Interviewer: The target is gamma-glutamylcyclotransferase from Desulfovibrio, with this sequence: MDITASFDRYGRKDKQYYFAYGSNMHPAQVGTRCTAPHAVCTACLADHKLAFYGRNRVWDGGMETVVPAPGREVWGVLYELSFGDSLSLDMWGHARLDGGGVYFHYPVLLLDGAGNEHAAVLYKKDVLGKPVPPSSEYMAFIMEAARQRALPPRYLQILETMESTPARYEVPRAEKQLRGVLVEATCRECAG

The starting design is a 63-residue minibinder: MKRRELEEEFEELIEMFESAGNPAAEFFANFMIQRYAYYAGKVLKRYIKELKKVLREFGLLKD

Here is the predicted structure of the unmutated complex.
Amino acid sequence: MDITASFDRYGRKDKQYYFAYGSNMHPAQVGTRCTAPHAVCTACLADHKLAFYGRNRVWDGGMETVVPAPGREVWGVLYELSFGDSLSLDMWGHARLDGGGVYFHYPVLLLDGAGNEHAAVLYKKDVLGKPVPPSSEYMAFIMEAARQRALPPRYLQILETMESTPARYEVPRAEKQLRGVLVEATCRECAG
Amino acid sequence: MKRRELEEEFEELIEMFESAGNPAAEFFANFMIQRYAYYAGKVLKRYIKELKKVLREFGLLKD
Repeated sequence: MDITASFDRYGRKDKQYYFAYGSNMHPAQVGTRCTAPHAVCTACLADHKLAFYGRNRVWDGGMETVVPAPGREVWGVLYELSFGDSLSLDMWGHARLDGGGVYFHYPVLLLDGAGNEHAAVLYKKDVLGKPVPPSSEYMAFIMEAARQRALPPRYLQILETMESTPARYEVPRAEKQLRGVLVEATCRECAG
Repeated sequence: MKRRELEEEFEELIEMFESAGNPAAEFFANFMIQRYAYYAGKVLKRYIKELKKVLREFGLLKD
């Protein structure tokens, strides 16, 4: 690639394609975080499985990621977002975890129910340390989102079998970062 | 001097995605370029780290 020629792409604001496989599948949550999210379809990430790592204070448990797992799959929702909504979602989804690593953008090819491929980005979490189960409350929130999105029944059954542990306090717990400090959340790693 | 070096590294990493022959990698290159341009390069270290994490997952970088 000629790096000089690629500068002509700077300043474009193309539609952003985002794969939600966790709490952002929930229509109420994504609707709070985005102005006009468009759910394109449900879709599948092949050869991966859902896993939980770190410990989040809002939900008192591990947070979702995807990890390679031949023959396994992760279902979720493909969103088409404006550039602005994609940035807004970054602020909500990139909260630094308490030593369990950070979320970063990860490119994927998804398959929808008709077999069509979709290029998208998901949030993938660093896999540091041992797995940490989600709280039962967080898993129930994800399960409710999966049901509202009509994900396949066999996938819902897999989610129901995943280990979870009841939260030690009432969740979701309010955090300063959830109350209007979105700009600061995006820039915290810039400072350091 | 450091900013110019980071910009060159960012562009080299982007080229690796564009040359991968993978539609998701090409989409991702554009996705990250648009974020870089929006912030006027102010978050460049973060994006370099993210690109490297993805390339390591692809097996295209060693530590």

How does it sit on the target?

Designer: Mainly through helices 2 and 3. Binder A24, F27, F28 and F31 cover target strands around H105, P107 and V121, while binder R35 pairs with target D90. Helix 3 lies along target F104, Y106 and P107. All structures and binding outcomes here are computational predictions, not experimental measurements.

Interviewer: What does Y to L at position 36 do?

Designer: Binder Y36, in helix 2, has no stable contact with the target. The change is disfavored by the calculation and dropped. Leucine grazes target L97, the binder shifts, and its E50 loses target F104 and H105. The ring may help set the pose indirectly.

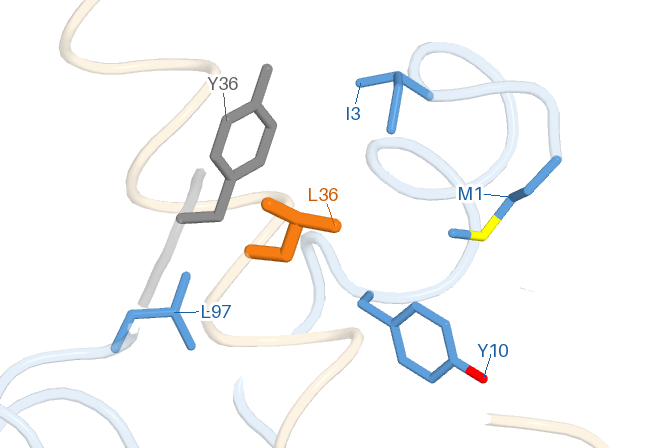
Y to L at position 36, with the old side chain gray, the new one orange, and target M1, I3, Y10 and L97 blue. In every panel, a dashed line is a polar contact in that particular model; the description keeps to bonds found in a majority of the models.

Interviewer: And K to R at position 49?

Designer: Binder K49, in helix 3, also lacks a steady partner. Arginine is predicted to improve binding and enters the parent sequence. It forms a salt bridge with target E189, perhaps because its broad charged group reaches an acid more easily.

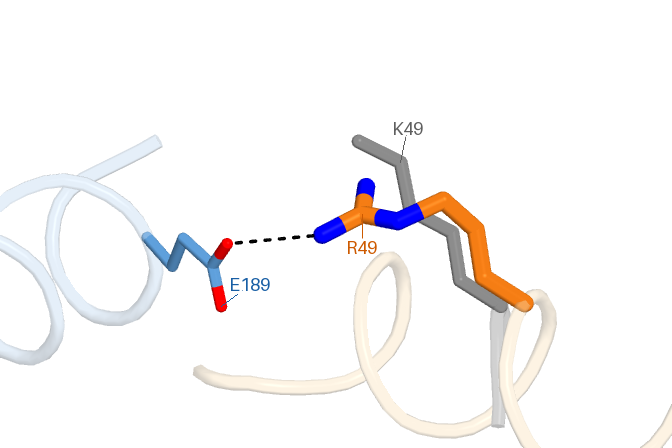
K to R at position 49, with target E189.

Interviewer: What about Q to R at position 34?

Designer: Binder Q34, in helix 2, hydrogen-bonds to the backbone of target D14 and touches target F83. The calculation disfavors arginine, so glutamine stays. Arginine pairs with target D14 and bonds to the target K13 backbone, but binder N30 loses its bond to D14. Such nearby losses may offset the new salt bridge.

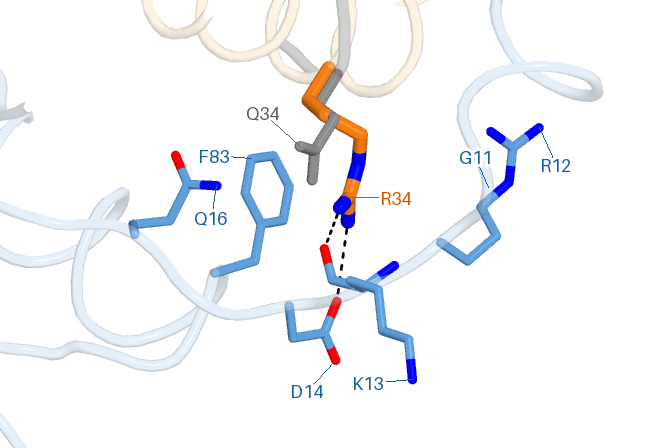
Q to R at position 34, with target K13, D14 and F83.

Interviewer: Suppose we combine E to Y at position 11, F to H at 31, M to S at 32 and K to R at 45?

Designer: Binder E11 touches target M1 and I3, and binder F31 rests against target Q16, H105 and V121. The other two make only glancing contact. This variant is strongly disfavored and discarded. No reliable pose emerges. Making positions 31 and 32 more polar may spoil a hydrophobic face, though no change is isolated.

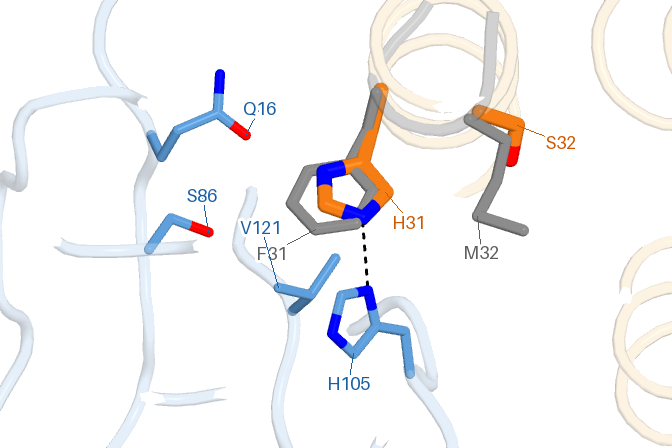
F to H at position 31 and M to S at 32, with target Q16, H105 and V121.

Interviewer: How about Y to T at position 39, E to D at 50 and F to W at 58?

Designer: Binder Y39 skims target L87, binder E50 contacts target F104 and bonds to H105, and binder F58 lies on target P107. Predicted binding improves greatly, and all three are carried forward. Tryptophan keeps P107 and adds a hydrogen bond to target Y106, which phenylalanine cannot offer. Binder T39 and D50 make only light contact. The new bond is a plausible contributor, but the credit belongs to the group.

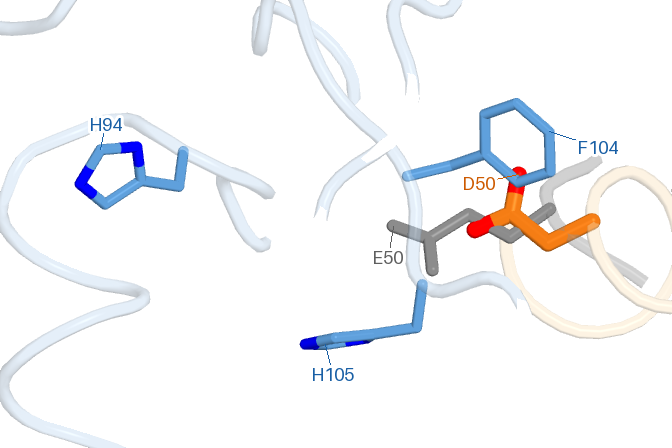
E to D at position 50, with target H94, F104 and H105.

Interviewer: What happens with R to Q at position 46?

Designer: Binder R46, in helix 3, hydrogen-bonds to the target backbone at G99 and Y103. The change is predicted to impair binding severely and is not kept. The pose moves, leaving glutamine just brushing target D126, V127 and L128. Arginine's long reach probably anchors this particular parent sequence.

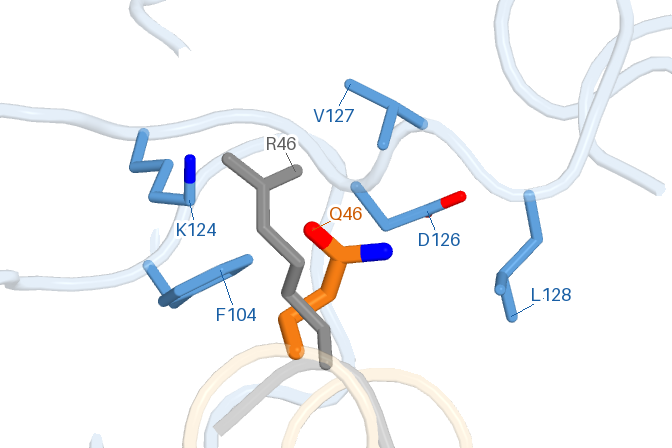
R to Q at position 46, with the old binder overlaid on the new pose near target D126, V127 and L128.

Interviewer: And E to I at position 11, I to V at 33, Y to D at 36 and Y to Q at 38?

Designer: Binder E11 and Y36 touch target I3, binder I33 meets target F7, and binder Y38 covers target F83 and L87. The calculation strongly disfavors the set, so the parent sequence stands. Binder I11 and V33 both reach target F7, but binder D36 has no lasting partner and Q38 retains only target F83. Removing two rings from nonpolar patches may be the cost.

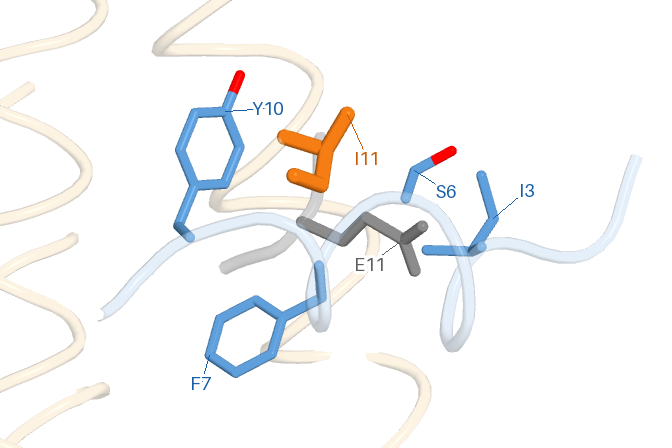
E to I at position 11, with target I3, S6, F7 and Y10.

Interviewer: What does Q to R at position 34 do in the present parent sequence?

Designer: Here glutamine touches target R12 and bonds to target D14 and Q16. Predicted binding is essentially unchanged, and glutamine remains. Arginine instead lies against target F7 and F83 and bonds to the K13 backbone. It seems to trade one set of contacts for another, with a balance that depends on the surrounding sequence.

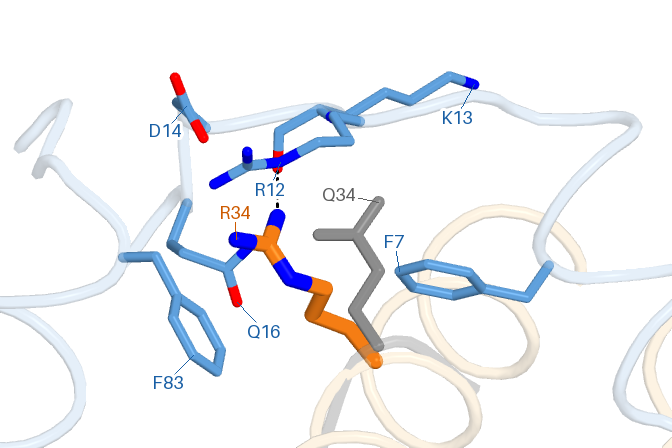
Q to R at position 34, with target F7, K13, D14, Q16 and F83.

Interviewer: Consider I to Y at position 14, V to K at 43 and E to L at 57.

Designer: Binder I14 has no regular partner, and V43, in a binder loop, touches target L97. Binder E57 meets target Y106 and pairs with target K124. The variant is predicted to impair binding and is set aside. Tyrosine reaches target M1 and leucine adds target F104, but the K124 salt bridge and the L97 contact disappear. The extra packing apparently fails to repay the losses.

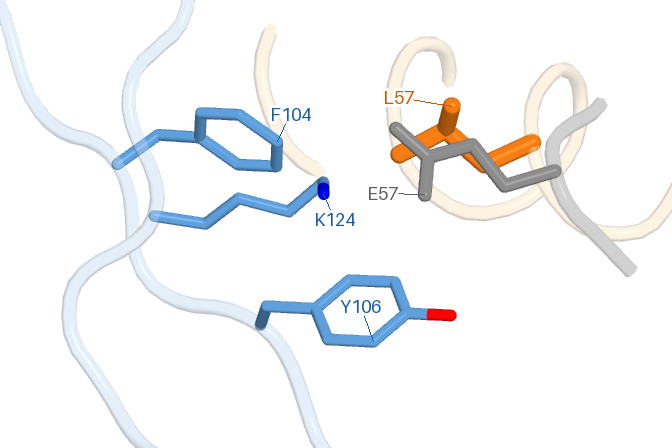
E to L at position 57, with target F104, Y106 and K124.

Interviewer: What of E to K at position 18, A to T at 24, Q to M at 34 and R to Q at 49?

Designer: Binder E18 and R49 form salt bridges with target R9 and D126, respectively. Binder A24 sits on target P107 through L109, and binder Q34 bonds to target D14 and Q16. The calculation disfavors this combination, and none is kept. The pose shifts, both bridges vanish, threonine holds only P107, and methionine touches target F83 without hydrogen bonding. Lost polar pairing is a likely cause.

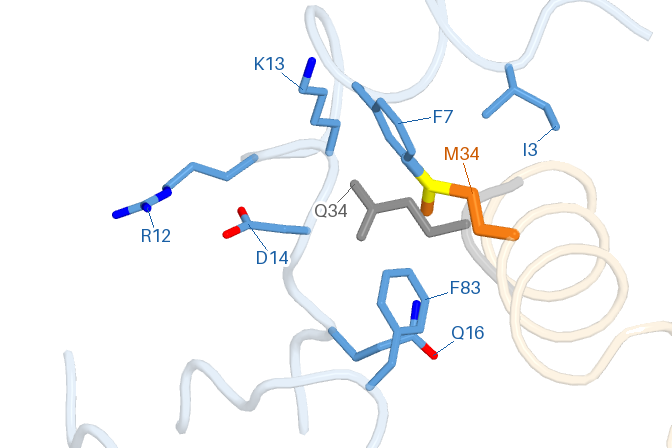
Q to M at position 34, with target D14, Q16 and F83.

Interviewer: And F to I at position 10, E to H at 18 and V to F at 54?

Designer: Binder F10 touches target I3, binder E18 pairs with target R9, and binder V54 nestles among target F104, Y106 and P107. Predicted binding falls sharply, so these are dropped. The model cannot place the binder with confidence. Phenylalanine might crowd valine's site, but there are no contacts to confirm that.

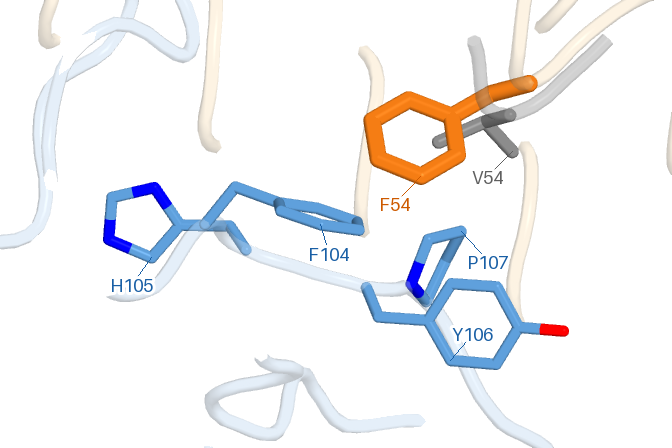
V to F at position 54, with target F104, H105, Y106 and P107.

Interviewer: How about A to V at position 24, F to Y at 31, A to G at 40 and R to Q at 46?

Designer: Binder A24 contacts target P107 through L109, and binder F31 contacts target Q16, H105 and V121. Binder A40 is an unengaged loop residue, while R46 holds the target backbone at G99 and Y103. This variant is favored by the calculation and becomes the parent sequence. In a shifted pose, binder Y31 gains a backbone hydrogen bond with target Q16, valine keeps target P107 and V108, and binder M32 meets target H105. Glycine stays unengaged and glutamine makes faint contact. Since Q46 alone is strongly disfavored, its companions presumably compensate, perhaps through the new pose.

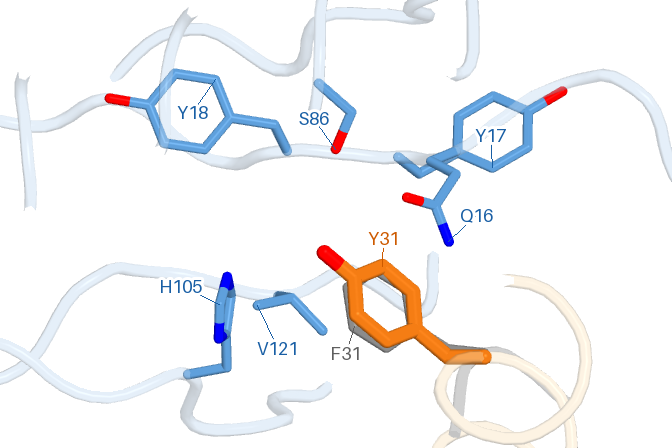
F to Y at position 31, with target Q16, H105 and V121.

Interviewer: What does E to D at position 57 do?

Designer: Binder E57 now touches target F104 and pairs with target K124. The calculation has no real preference, so glutamate stays. The shorter aspartate hydrogen-bonds to target Y106 instead, seemingly an even exchange.

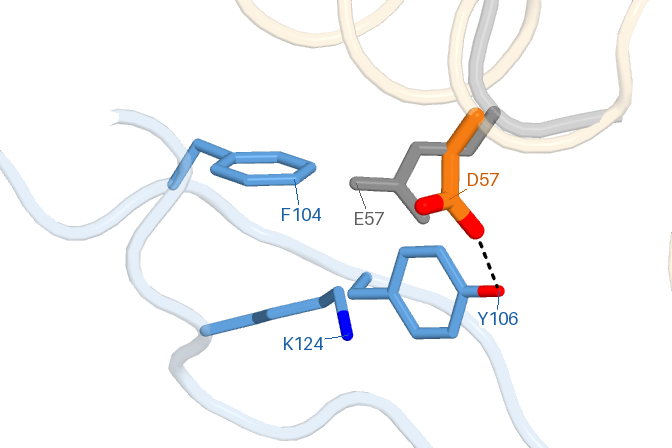
E to D at position 57, with target F104, Y106 and K124.

Interviewer: And K to L at position 42?

Designer: Binder K42 sits in a loop without a steady target contact. Predicted binding holds level, and lysine is retained. Leucine finds no partner either, which probably explains the indifference.

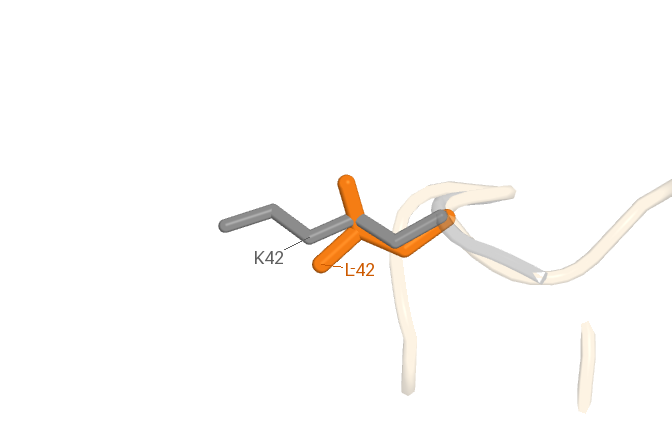
K to L at position 42, with no target residue near enough to draw.

Interviewer: What about E to K at position 15, E to I at 26, Y to F at 31 and Y to H at 36?

Designer: Binder E15 is unengaged, while binder E26, Y31 and Y36 contact target Y10, Q16 and I3, respectively. The set is predicted to impair binding and is not adopted. The new residues at 15, 26 and 36 have no stable partners. Phenylalanine regains target H105 but loses the backbone bond with Q16, and binder R35 loses its Q16 bond too. Any of these losses could contribute.

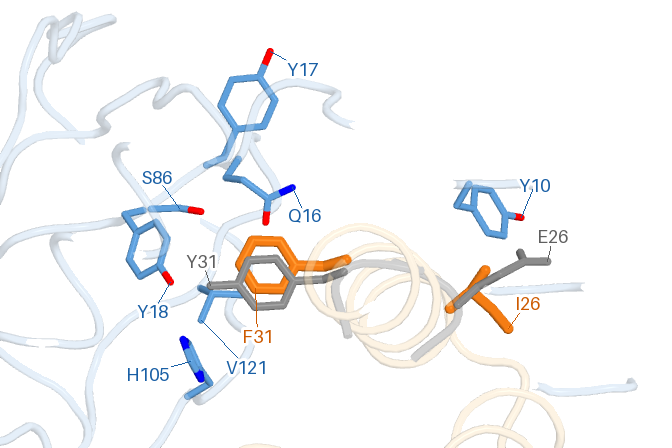
Y to F at position 31 and E to I at 26, with target Y10, Q16, H105 and V121.

Interviewer: Which design comes out best overall?

Designer: The one carrying V24, Y31, T39, G40, Q46, R49, D50 and W58. It is predicted to bind far better than the start, with a confidently modelled interface: MKRRELEEEFEELIEMFESAGNPVAEFFANYMIQRYAYTGGKVLKQYIRDLKKVLREWGLLKD

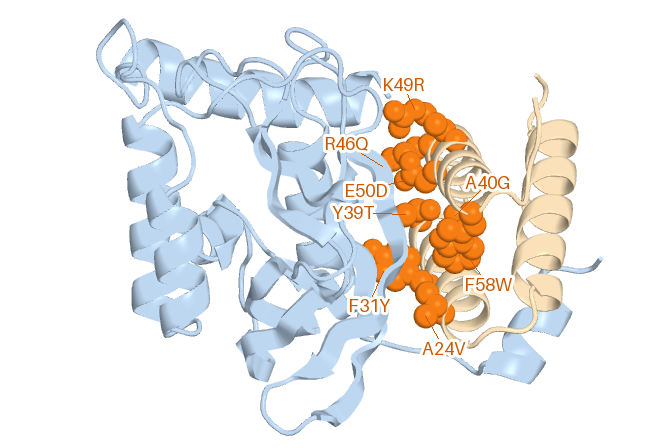
The final complex, with the target pale blue, the binder pale orange, and side chains that differ from the start as orange spheres.

Interviewer: So what does this target want from a binder?

Designer: The predictions favor nonpolar cover for the target strands around F104 to V108 and V121, supplied by binder V24, F27, F28, Y31, M32, V54 and W58. The aromatic residues at 31 and 58 also make hydrogen bonds, though neither change is tested alone. Binder F10, I33 and Y36 cover target I3, and binder Y38 covers target F83 and L87.

Around that packing, the favored design has hydrogen-bonding side chains at binder Q34 and R35, and complementary charges: binder E18 with target R9, binder R35 with target D90, and binder R49 and K53 with target D126. Either acid serves at binder position 57, and loop position 42 tolerates leucine.

The calculation disfavors leucine at binder position 36, and combinations that swap interface aromatics for smaller polar residues, remove salt bridges or enlarge V54. Arginine at 34 brings no predicted gain, and giving up R46 is favored only alongside other changes that accompany a new pose.